# Shaping a minibinder against the putative acetyltransferase FG08082

The starting design is a helical minibinder of 73 residues, and modelling finds no convincing way to seat it on its target, the putative fungal acetyltransferase FG08082. Every structure and every change in binding described here is computed, not measured.

Target sequence, possibly a single domain of the protein: MINITKPQNWTRGDYLVSTDPALLQVDAINAALSSDMVWWAGDLPADALWDALRSSICFGLYRKRSSEMNGTGPTVEYKIEEWEQVGLVRMITDGVTFGYLTDVYILPEHQGGGRGRWMLQILNEALQGWPHLRRVMLLTTDKMHLFGKNLGMKDYREFDGMKGVSIAMVEGPGAQH

Starting binder: DEEELRALRAEYAGLEARDDALDERLAEMGKSGKATKAEKKAVQQQIHATNVAIARVGIQIWELAEKIRRERH

Predicted structure:
């Protein structure tokens, strides 16, 4: 919930990255979470998904719905009916010391052109303003180099202070296999 | 060991370049509108395979670099 009263926006071509929760599109996010891109998770009841989104910092990726020319820039109001949500980076955080990245996706028809890297570069710049941030973590299969190049992430065992440290996990009722 | 580490780092850089090229190819296919869904999926599968290879080589680099560091103290 960092700076929730003043959303931030970035534009590149017909694409918008925004932290404005008013632009989040629950049905689009749920469709992505139940898709082949996220094989181990299913959709959530809409109110449960909203609870999760509101408890997170969300960087939404949006594509201009066709034919309408609208102004862009930091002061322009972006309207949900004019922008289709096509991606997300969600960070669960206390706003001070820790972040957990999850629900990171771009819909297949919008992949390419460095948009994933762009979203992560935006996140990296924002995190530089957190003087007490201890670590940011995630689970990934095949995207480590993307997070490494753009956020400085690597396997936890590669950090000097992590000798002898284990990561522990338990699966909750919502886990899928 | 030092020479092997340099070779692994060169392989890693080559895979990163391939990943960038495939990402750009996917963007170009979207702009042109001529690519089929199957053709786009094939490129996405190549990206996936490239990313898996990057992850594998990255682990090899870490293991070898750690071995060299221990031998130096």
């Amino acid at each position: 919930m960092i700076n929730i009263t003043k959303p931030q926006n970035w534009t590149r071509g017909d694409y918008l990255v925004s932290t404005d929760p008013a632009l989040l599109q629950v049905d689009a996010i749920n469709a992505a979470l139940s898709s082949d891109m996220v094989w181990w998770a299913g959709d959530l009841p809409a109110d449960a998904l909203w609870d999760a989104l509101r408890s997170s910092i969300c960087f939404g990726l949006y594509r201009k719905r066709s034919s309408e020319m609208n102004g862009t820039g930091p002061t322009v109001e972006y309207k949900i009916e004019e922008w289709e949500q096509v991606g997300l980076v969600r960070m669960i955080t206390d706003g001070v010391t820790f972040g957990y990245l999850t629900d990171v996706y771009i819909l297949p028809e919008h992949q390419g052109g460095g948009r994933g890297r762009w979203m992560l570069q935006i996140l990296n710049e924002a995190l530089q303003g957190w003087p007490h941030l201890r670590r940011v973590m995630l689970l990934t299969t095949d995207k480590m180099h993307l997070f490494g190049k753009n956020l400085g992430m690597k396997d936890y065992r590669e950090f000097d202070g992590m000798k002898g440290v284990s990561i522990a996990m338990v699966e909750g009722p919502g886990a899928q296999h | 060991d030092e020479e092997e580490l340099r070779a692994l780092r060169a392989e890693y850089a080559g895979l990163e370049a391939r990943d960038d090229a495939l990402d750009e190819r996917l963007a170009e296919m979207g702009k042109s509108g001529k690519a089929t869904k199957a053709e786009k999926k094939a490129v996405q599968q190549q990206i996936h395979a490239t990313n898996v290879a990057i992850a594998r080589v990255g682990i090899q680099i870490w293991e070898l670099a750690e071995k060299i560091r221990r031998e130096r103290h």

Each design is made from, and compared with, the best one so far, called the template. Residues numbered above 100 belong to the target, and all others to the binder.

## 1. E16Q

What happens if Glu16, in the binder's first helix, loses its charge through E16Q? With the template unplaced, it has no known partner.

The mutation is predicted to diminish binding. The binder still finds no reliable position, so contacts cannot explain the result.

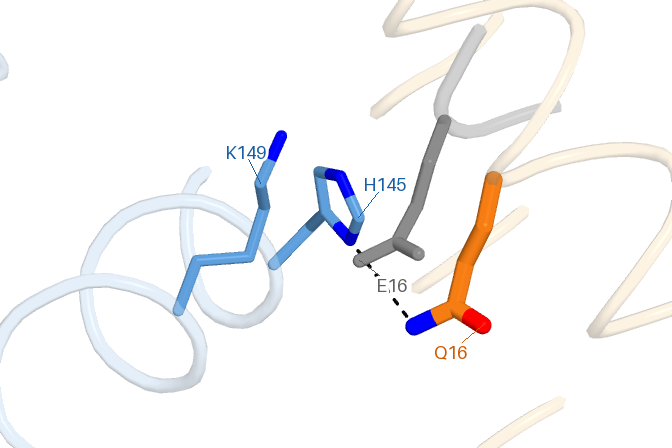
E16Q with target His145 and Lys149; in all close-ups the old side chain is gray, the new one orange and the target's residues blue. Each close-up shows one of several predicted models, with close polar atoms joined by dashes; only those that persist from model to model count as bonds in the text.

## 2. N51A+W62R

How does the second helix respond to N51A+W62R, which trims an amide and replaces an aromatic ring with a positive charge? Neither Asn51 nor Trp62 has established contacts.

This pair is predicted to diminish binding. The placement stays uncertain, and the two effects cannot be separated.

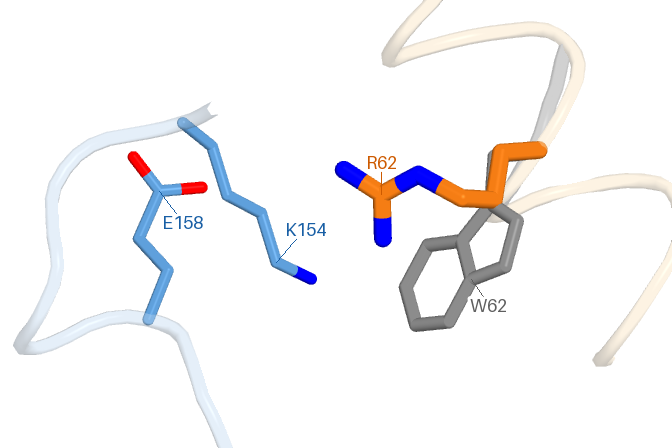
W62R with target Lys154 and Glu158, the old binder overlaid on the new pose.

## 3. D20Y+L26G

Does it help to add a ring and remove a side chain in the first helix, with D20Y+L26G? Asp20 and Leu26 have no defined partners either.

Together they are predicted to diminish binding, and no dependable pose emerges. Glycine may loosen the helix, though tyrosine could equally be responsible.

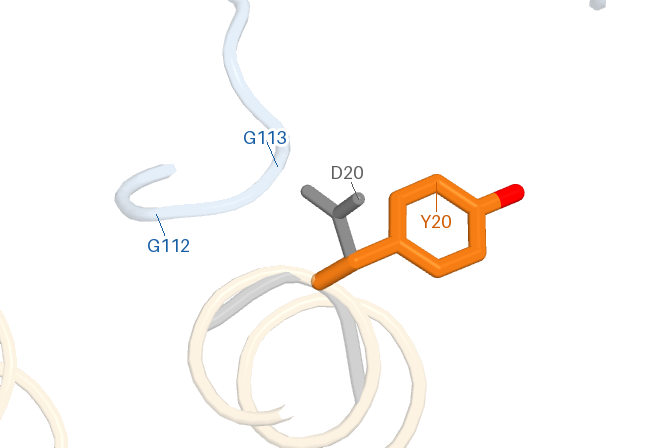
D20Y with target Gly112 and Gly113, the old binder overlaid on the new pose.

## 4. D19Y

What does D19Y do, turning a small acid in the first helix into an aromatic residue? Asp19 has no contacts we can assign.

The mutation is predicted to boost binding, and this design becomes the template. The binder now settles into a credible pose, with Tyr19 against His145 and Leu146 of a target helix. The ring probably supplies an anchor, covering a histidine and a hydrophobic side chain as a short carboxylate could not.

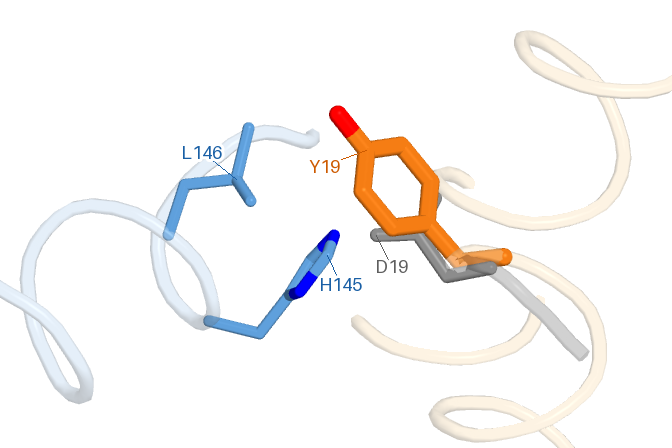
D19Y with target His145 and Leu146.

## 5. A27V

Ala27, farther along the first helix, rests against target Gly112. What follows from enlarging it with A27V?

The change is predicted to diminish binding sharply, and the pose becomes unreliable. Gly112 starts a run of three glycines, where the binder approaches bare backbone. A branched side chain probably crowds that approach, and valine also suits helices less well than alanine.

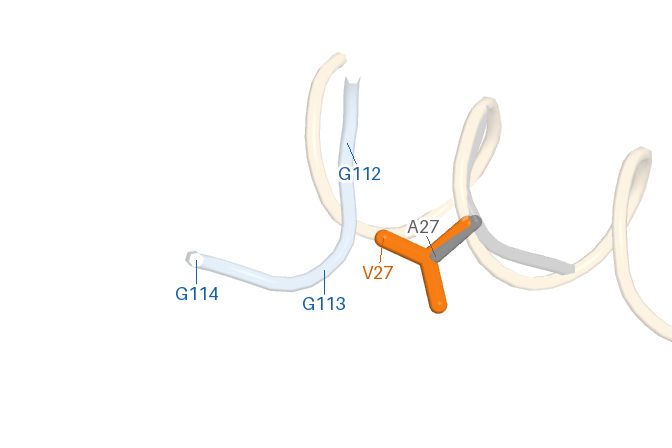
A27V with target Gly112, Gly113 and Gly114, the variant overlaid on the earlier pose.

## 6. D23E

How does D23E fare, keeping the charge while adding one carbon? Asp23, in the first helix, lies against target Gly112 and hydrogen-bonds to the backbone of Gly113 and Gly114. Its own backbone also bonds to that of Gly113.

Even this conservative mutation is predicted to diminish binding greatly, leaving no well-defined complex. Reach seems to matter: aspartate likely holds its carboxylate just where the loop's backbone amides can meet it, while glutamate overshoots.

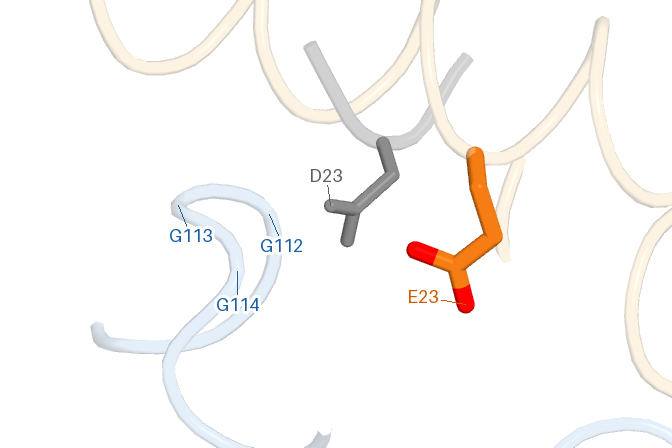
D23E with target Gly112, Gly113 and Gly114.

## 7. E24H+Q44R

What should we expect from E24H+Q44R? Glu24, in the first helix, has no lasting contact with the target. Gln44, in the second, hydrogen-bonds to target Gln111 and the backbone of Pro108.

The combination is predicted to diminish binding heavily, and the binder loses its clear placement. Giving up glutamine's hydrogen bonds is a tempting explanation, but this design alone cannot say which mutation is at fault.

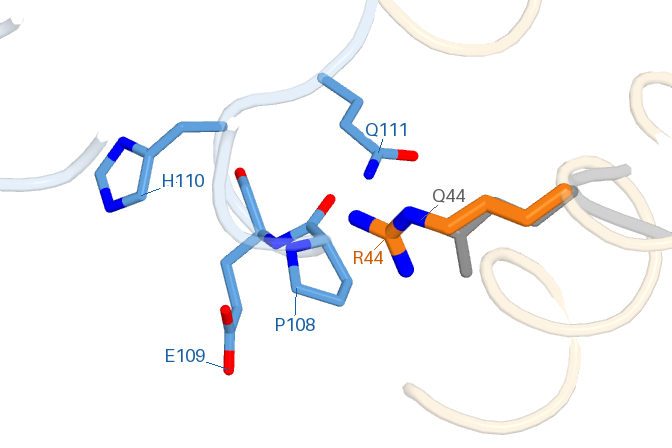
Q44R with target Pro108, Glu109, His110 and Gln111, the variant overlaid on the earlier pose.

## 8. D20N+D23F

Where does replacing two first-helix acids, D20N+D23F, lead? Asp20 only brushes target Lys149, while Asp23 bonds to the glycine loop.

The pair is predicted to diminish binding by a wide margin, with no trustworthy pose. Phenylalanine is bulky and cannot accept the loop's hydrogen bonds, so it is the likelier cause, although Asn20 may contribute.

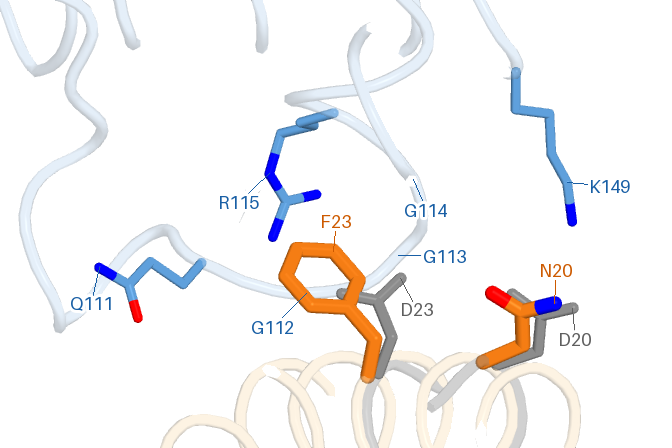
D20N+D23F with target Gln111, Gly112, Gly113, Gly114, Arg115 and Lys149, the variant overlaid on the earlier pose.

## 9. Q44R+W62L

What about Q44R+W62L, both in the second helix? Gln44 bonds to target Pro108 and Gln111, and Trp62 leans on Arg157 and Glu158.

This design is predicted to boost binding and becomes the template. Arg44 lies against Pro108 and forms a salt bridge with Glu109, while Leu62 meets Asp155 and Glu158. Elsewhere, Ala55 gains contact with Asp142, and Ala27 eases away from Gly112. The new charge pair may help, or the smaller leucine may let the helix settle closer, but neither mutation is isolated.

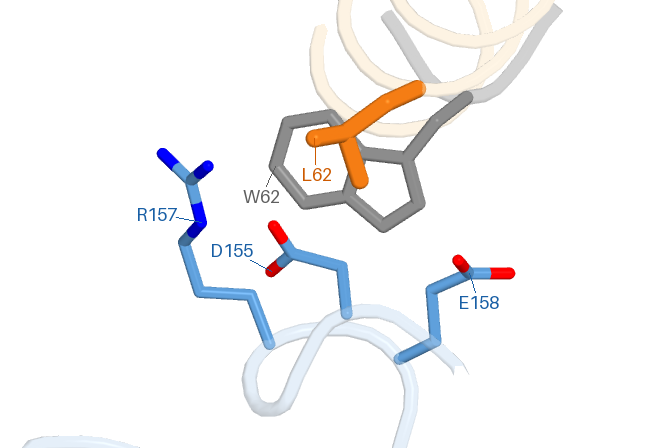
W62L with target Asp155, Arg157 and Glu158.

## 10. E24H

What does E24H do on its own? Glu24 still makes no persistent contact with the target.

It is predicted to diminish binding markedly. His24 finds no steady partner either, yet neighbouring Asp23 loses its hydrogen bonds to Gly113, and Leu62 leaves Glu158. The effect appears indirect, perhaps through altered charge or helix geometry, and it suggests that E24H also burdened design 7.

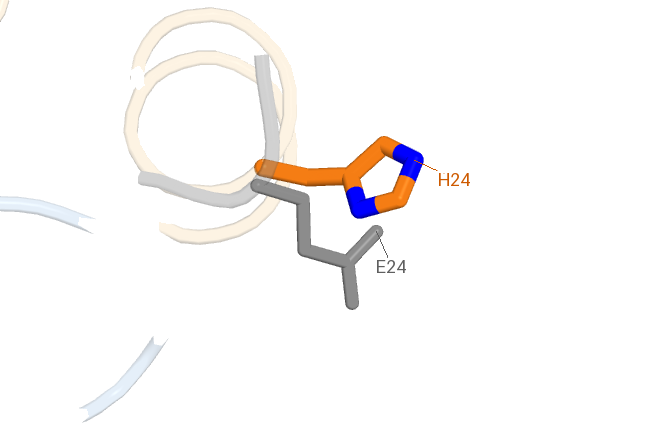
E24H, with no target residue close enough to be drawn.

## 11. R44M+L62Y

How do methionine and tyrosine serve in R44M+L62Y? Arg44 touches target Pro108 and pairs with Glu109, while Leu62 sits against Asp155 and Glu158.

The double mutation is predicted to diminish binding severely, and the pose is no longer dependable. Methionine cannot form the salt bridge and tyrosine needs more room than leucine, so either could be costly.

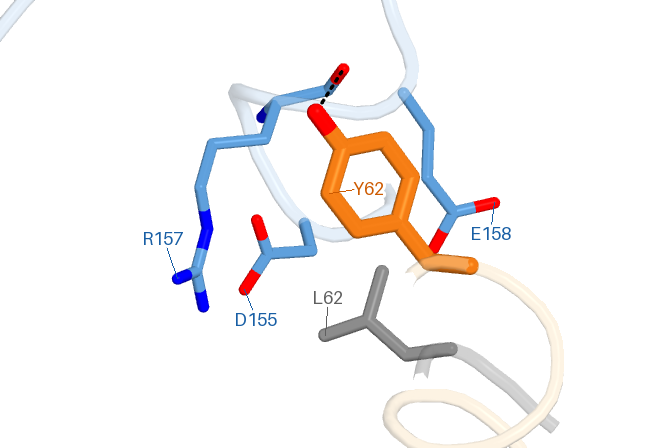
L62Y with target Asp155, Arg157 and Glu158.

## 12. E16R+I54V

Glu16 grazes target His145 from the first helix, and Ile54 presses on it from the second. What results from reversing one's charge and shortening the other, E16R+I54V?

These mutations are predicted to diminish binding steeply, leaving the binder without a settled position. Arg16 may be repelled by nearby Lys149, and Val54 may cover His145 less fully. Their shares are unknown.

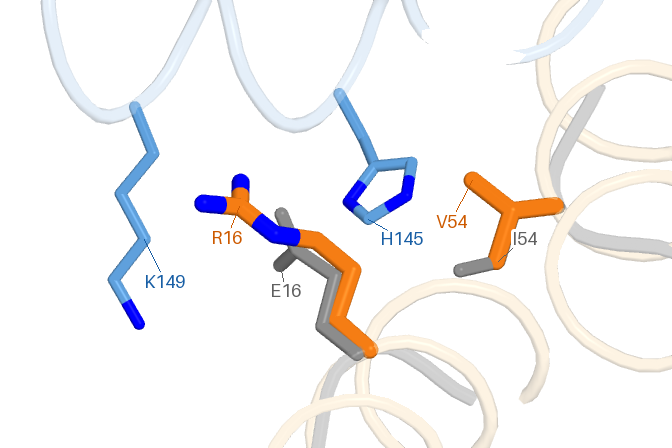
E16R+I54V with target His145 and Lys149, the variant overlaid on the earlier pose.

## 13. L62Y

What happens with L62Y alone, where Leu62 contacts target Asp155 and Glu158?

The single mutation is predicted to diminish binding substantially. Tyr62 lies on Arg157 and Glu158, as tryptophan once did. Asp20 loses a salt bridge to Lys149, Asn51 leaves Lys143, and Ala55 leaves Asp142. The ring seems to shift the binder away from these partners, which could also account for much of design 11.

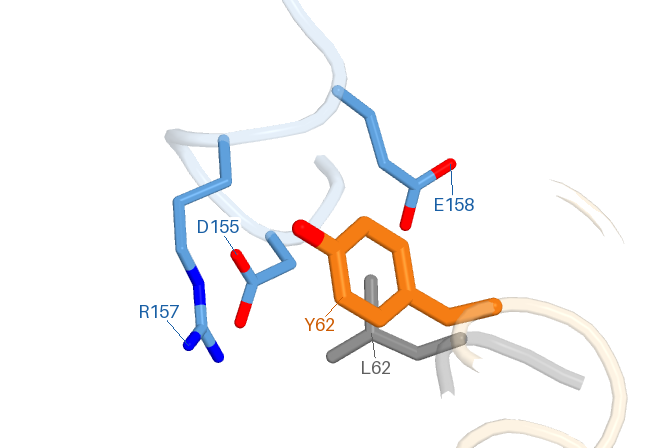
L62Y with target Asp155, Arg157 and Glu158.

## 14. L26R+A55Y

How does the interface take L26R+A55Y, one mutation in each helix? Leu26 covers target Gln111 and Gly112, and Ala55 rests on Asp142.

The design is predicted to diminish binding drastically, and no convincing pose remains. Arginine puts a charge where leucine packed, and tyrosine may not fit alanine's space, but the two cannot be told apart here.

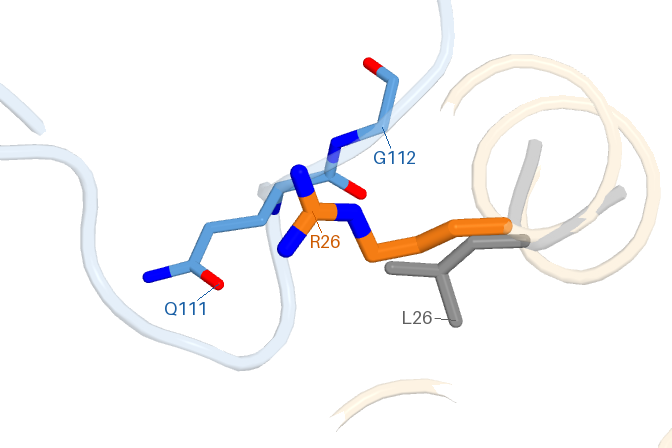
L26R with target Gln111 and Gly112, the variant overlaid on the earlier pose.

## 15. A27Y+L62H

What do two rings, A27Y+L62H, bring? Ala27 now only skims target Gly112 and Gly113, and Leu62 lies against Asp155 and Glu158.

They are predicted to diminish binding strongly, with the placement again in doubt. Crowding at the glycine loop would fit the earlier valine result, though His62 may also disturb the second helix's seating.

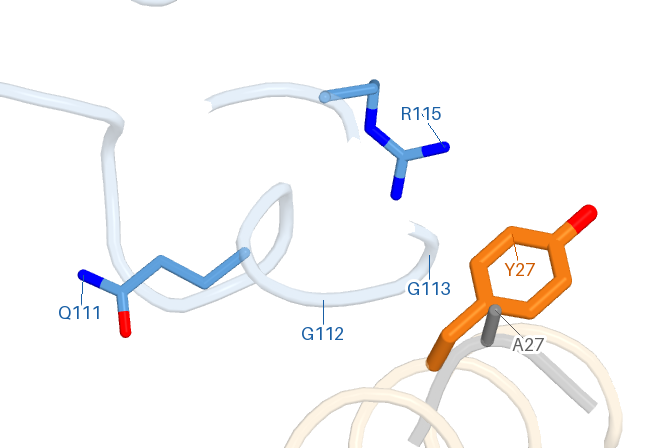
A27Y with target Gln111, Gly112, Gly113 and Arg115.

## 16. A27G+H48D

And what of A27G+H48D? Ala27 lightly contacts target Gly112 and Gly113, and His48, in the second helix, just reaches Asp142.

This pair is predicted to boost binding greatly, giving a new template. Gly27 and Asp48 keep the same faint contacts, so these do not explain the gain. Glycine may ease the approach to the loop, consistent with the results for valine and tyrosine, but Asp48 could matter as much.

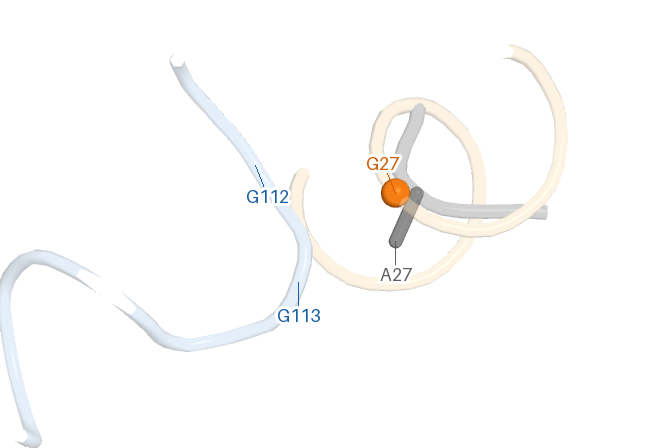
A27G with target Gly112 and Gly113.

## 17. D23Q+R44Y

What comes of D23Q+R44Y? Asp23 holds the target's glycine loop, and in this template Arg44 lies against Pro108 and hydrogen-bonds to its backbone.

The mutations are predicted to diminish binding sharply, and the complex loses definition. Glutamine has glutamate's extra length and no charge, so it probably fits the loop poorly. Tyrosine's contribution is unresolved.

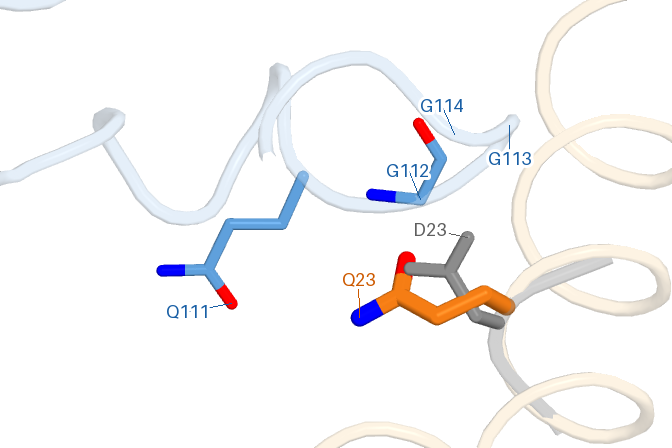
D23Q with target Gln111, Gly112, Gly113 and Gly114, the variant overlaid on the earlier pose.

## 18. E16M+N51R

How does E16M+N51R compare? Glu16 now forms a salt bridge with target Lys149. Asn51 nestles against Asp142 and Lys143 and hydrogen-bonds to His145.

The pair is predicted to diminish binding considerably. Met16 merely brushes Lys149. Arg51 contacts Asp142 and His145 and gains a salt bridge to Asp142, but the hydrogen bond to His145 is gone. Tyr12 also comes off His145, and Tyr19 off Leu146. The new charge pair apparently cannot repay the lost bonds and packing, whichever mutation drives the shift.

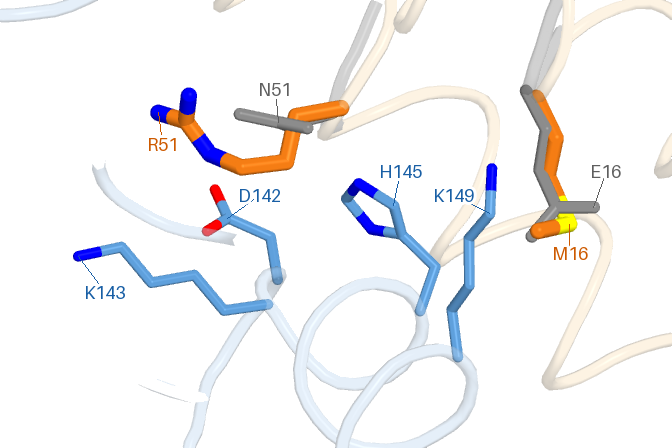
E16M+N51R with target Asp142, Lys143, His145 and Lys149.

## What this target wants

Design 16 is the best overall, carrying D19Y+A27G+Q44R+H48D+W62L. It has a well-defined modelled interface and is predicted to bind far better than the start.

Final binder: DEEELRALRAEYAGLEARYDALDERLGEMGKSGKATKAEKKAVRQQIDATNVAIARVGIQILELAEKIRRERH

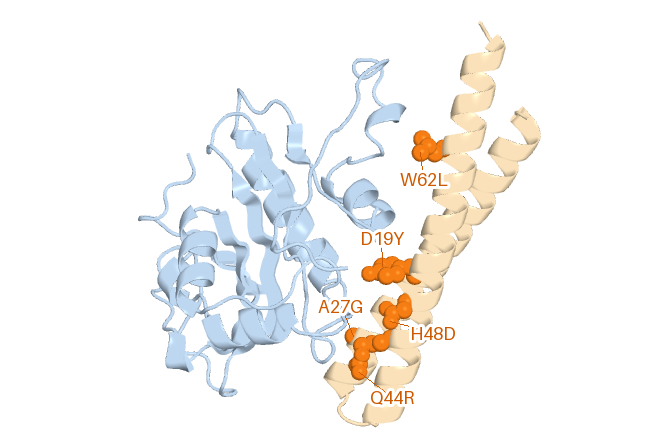
The whole final complex, with the target pale blue, the binder pale orange and side chains that differ from the start as orange spheres.

The predictions favor a binder that surrounds target His145. An aromatic residue at 19, the only mutation shown to help on its own, covers His145 and Leu146. Tyr12 and Ile54 add packing, the compact Asn51 supplies a hydrogen bond, and an acid at 16 pairs with nearby Lys149.

At the glycine loop, they favor a short, precise fit: aspartate at 23 to bond to the backbone, leucine at 26 against Gln111 and Gly112, and minimal bulk at 27. Along the second helix, the favored design has arginine at 44 by Pro108, aspartate at 48, alanine at 55 against Asp142, and leucine at 62 against Asp155 and Glu158. Several of these preferences rest only on paired mutations.

The clearest things to avoid are a longer side chain at 23, added bulk at 27, tyrosine at 62, and histidine at 24, which is predicted to weaken binding even without a steady contact of its own.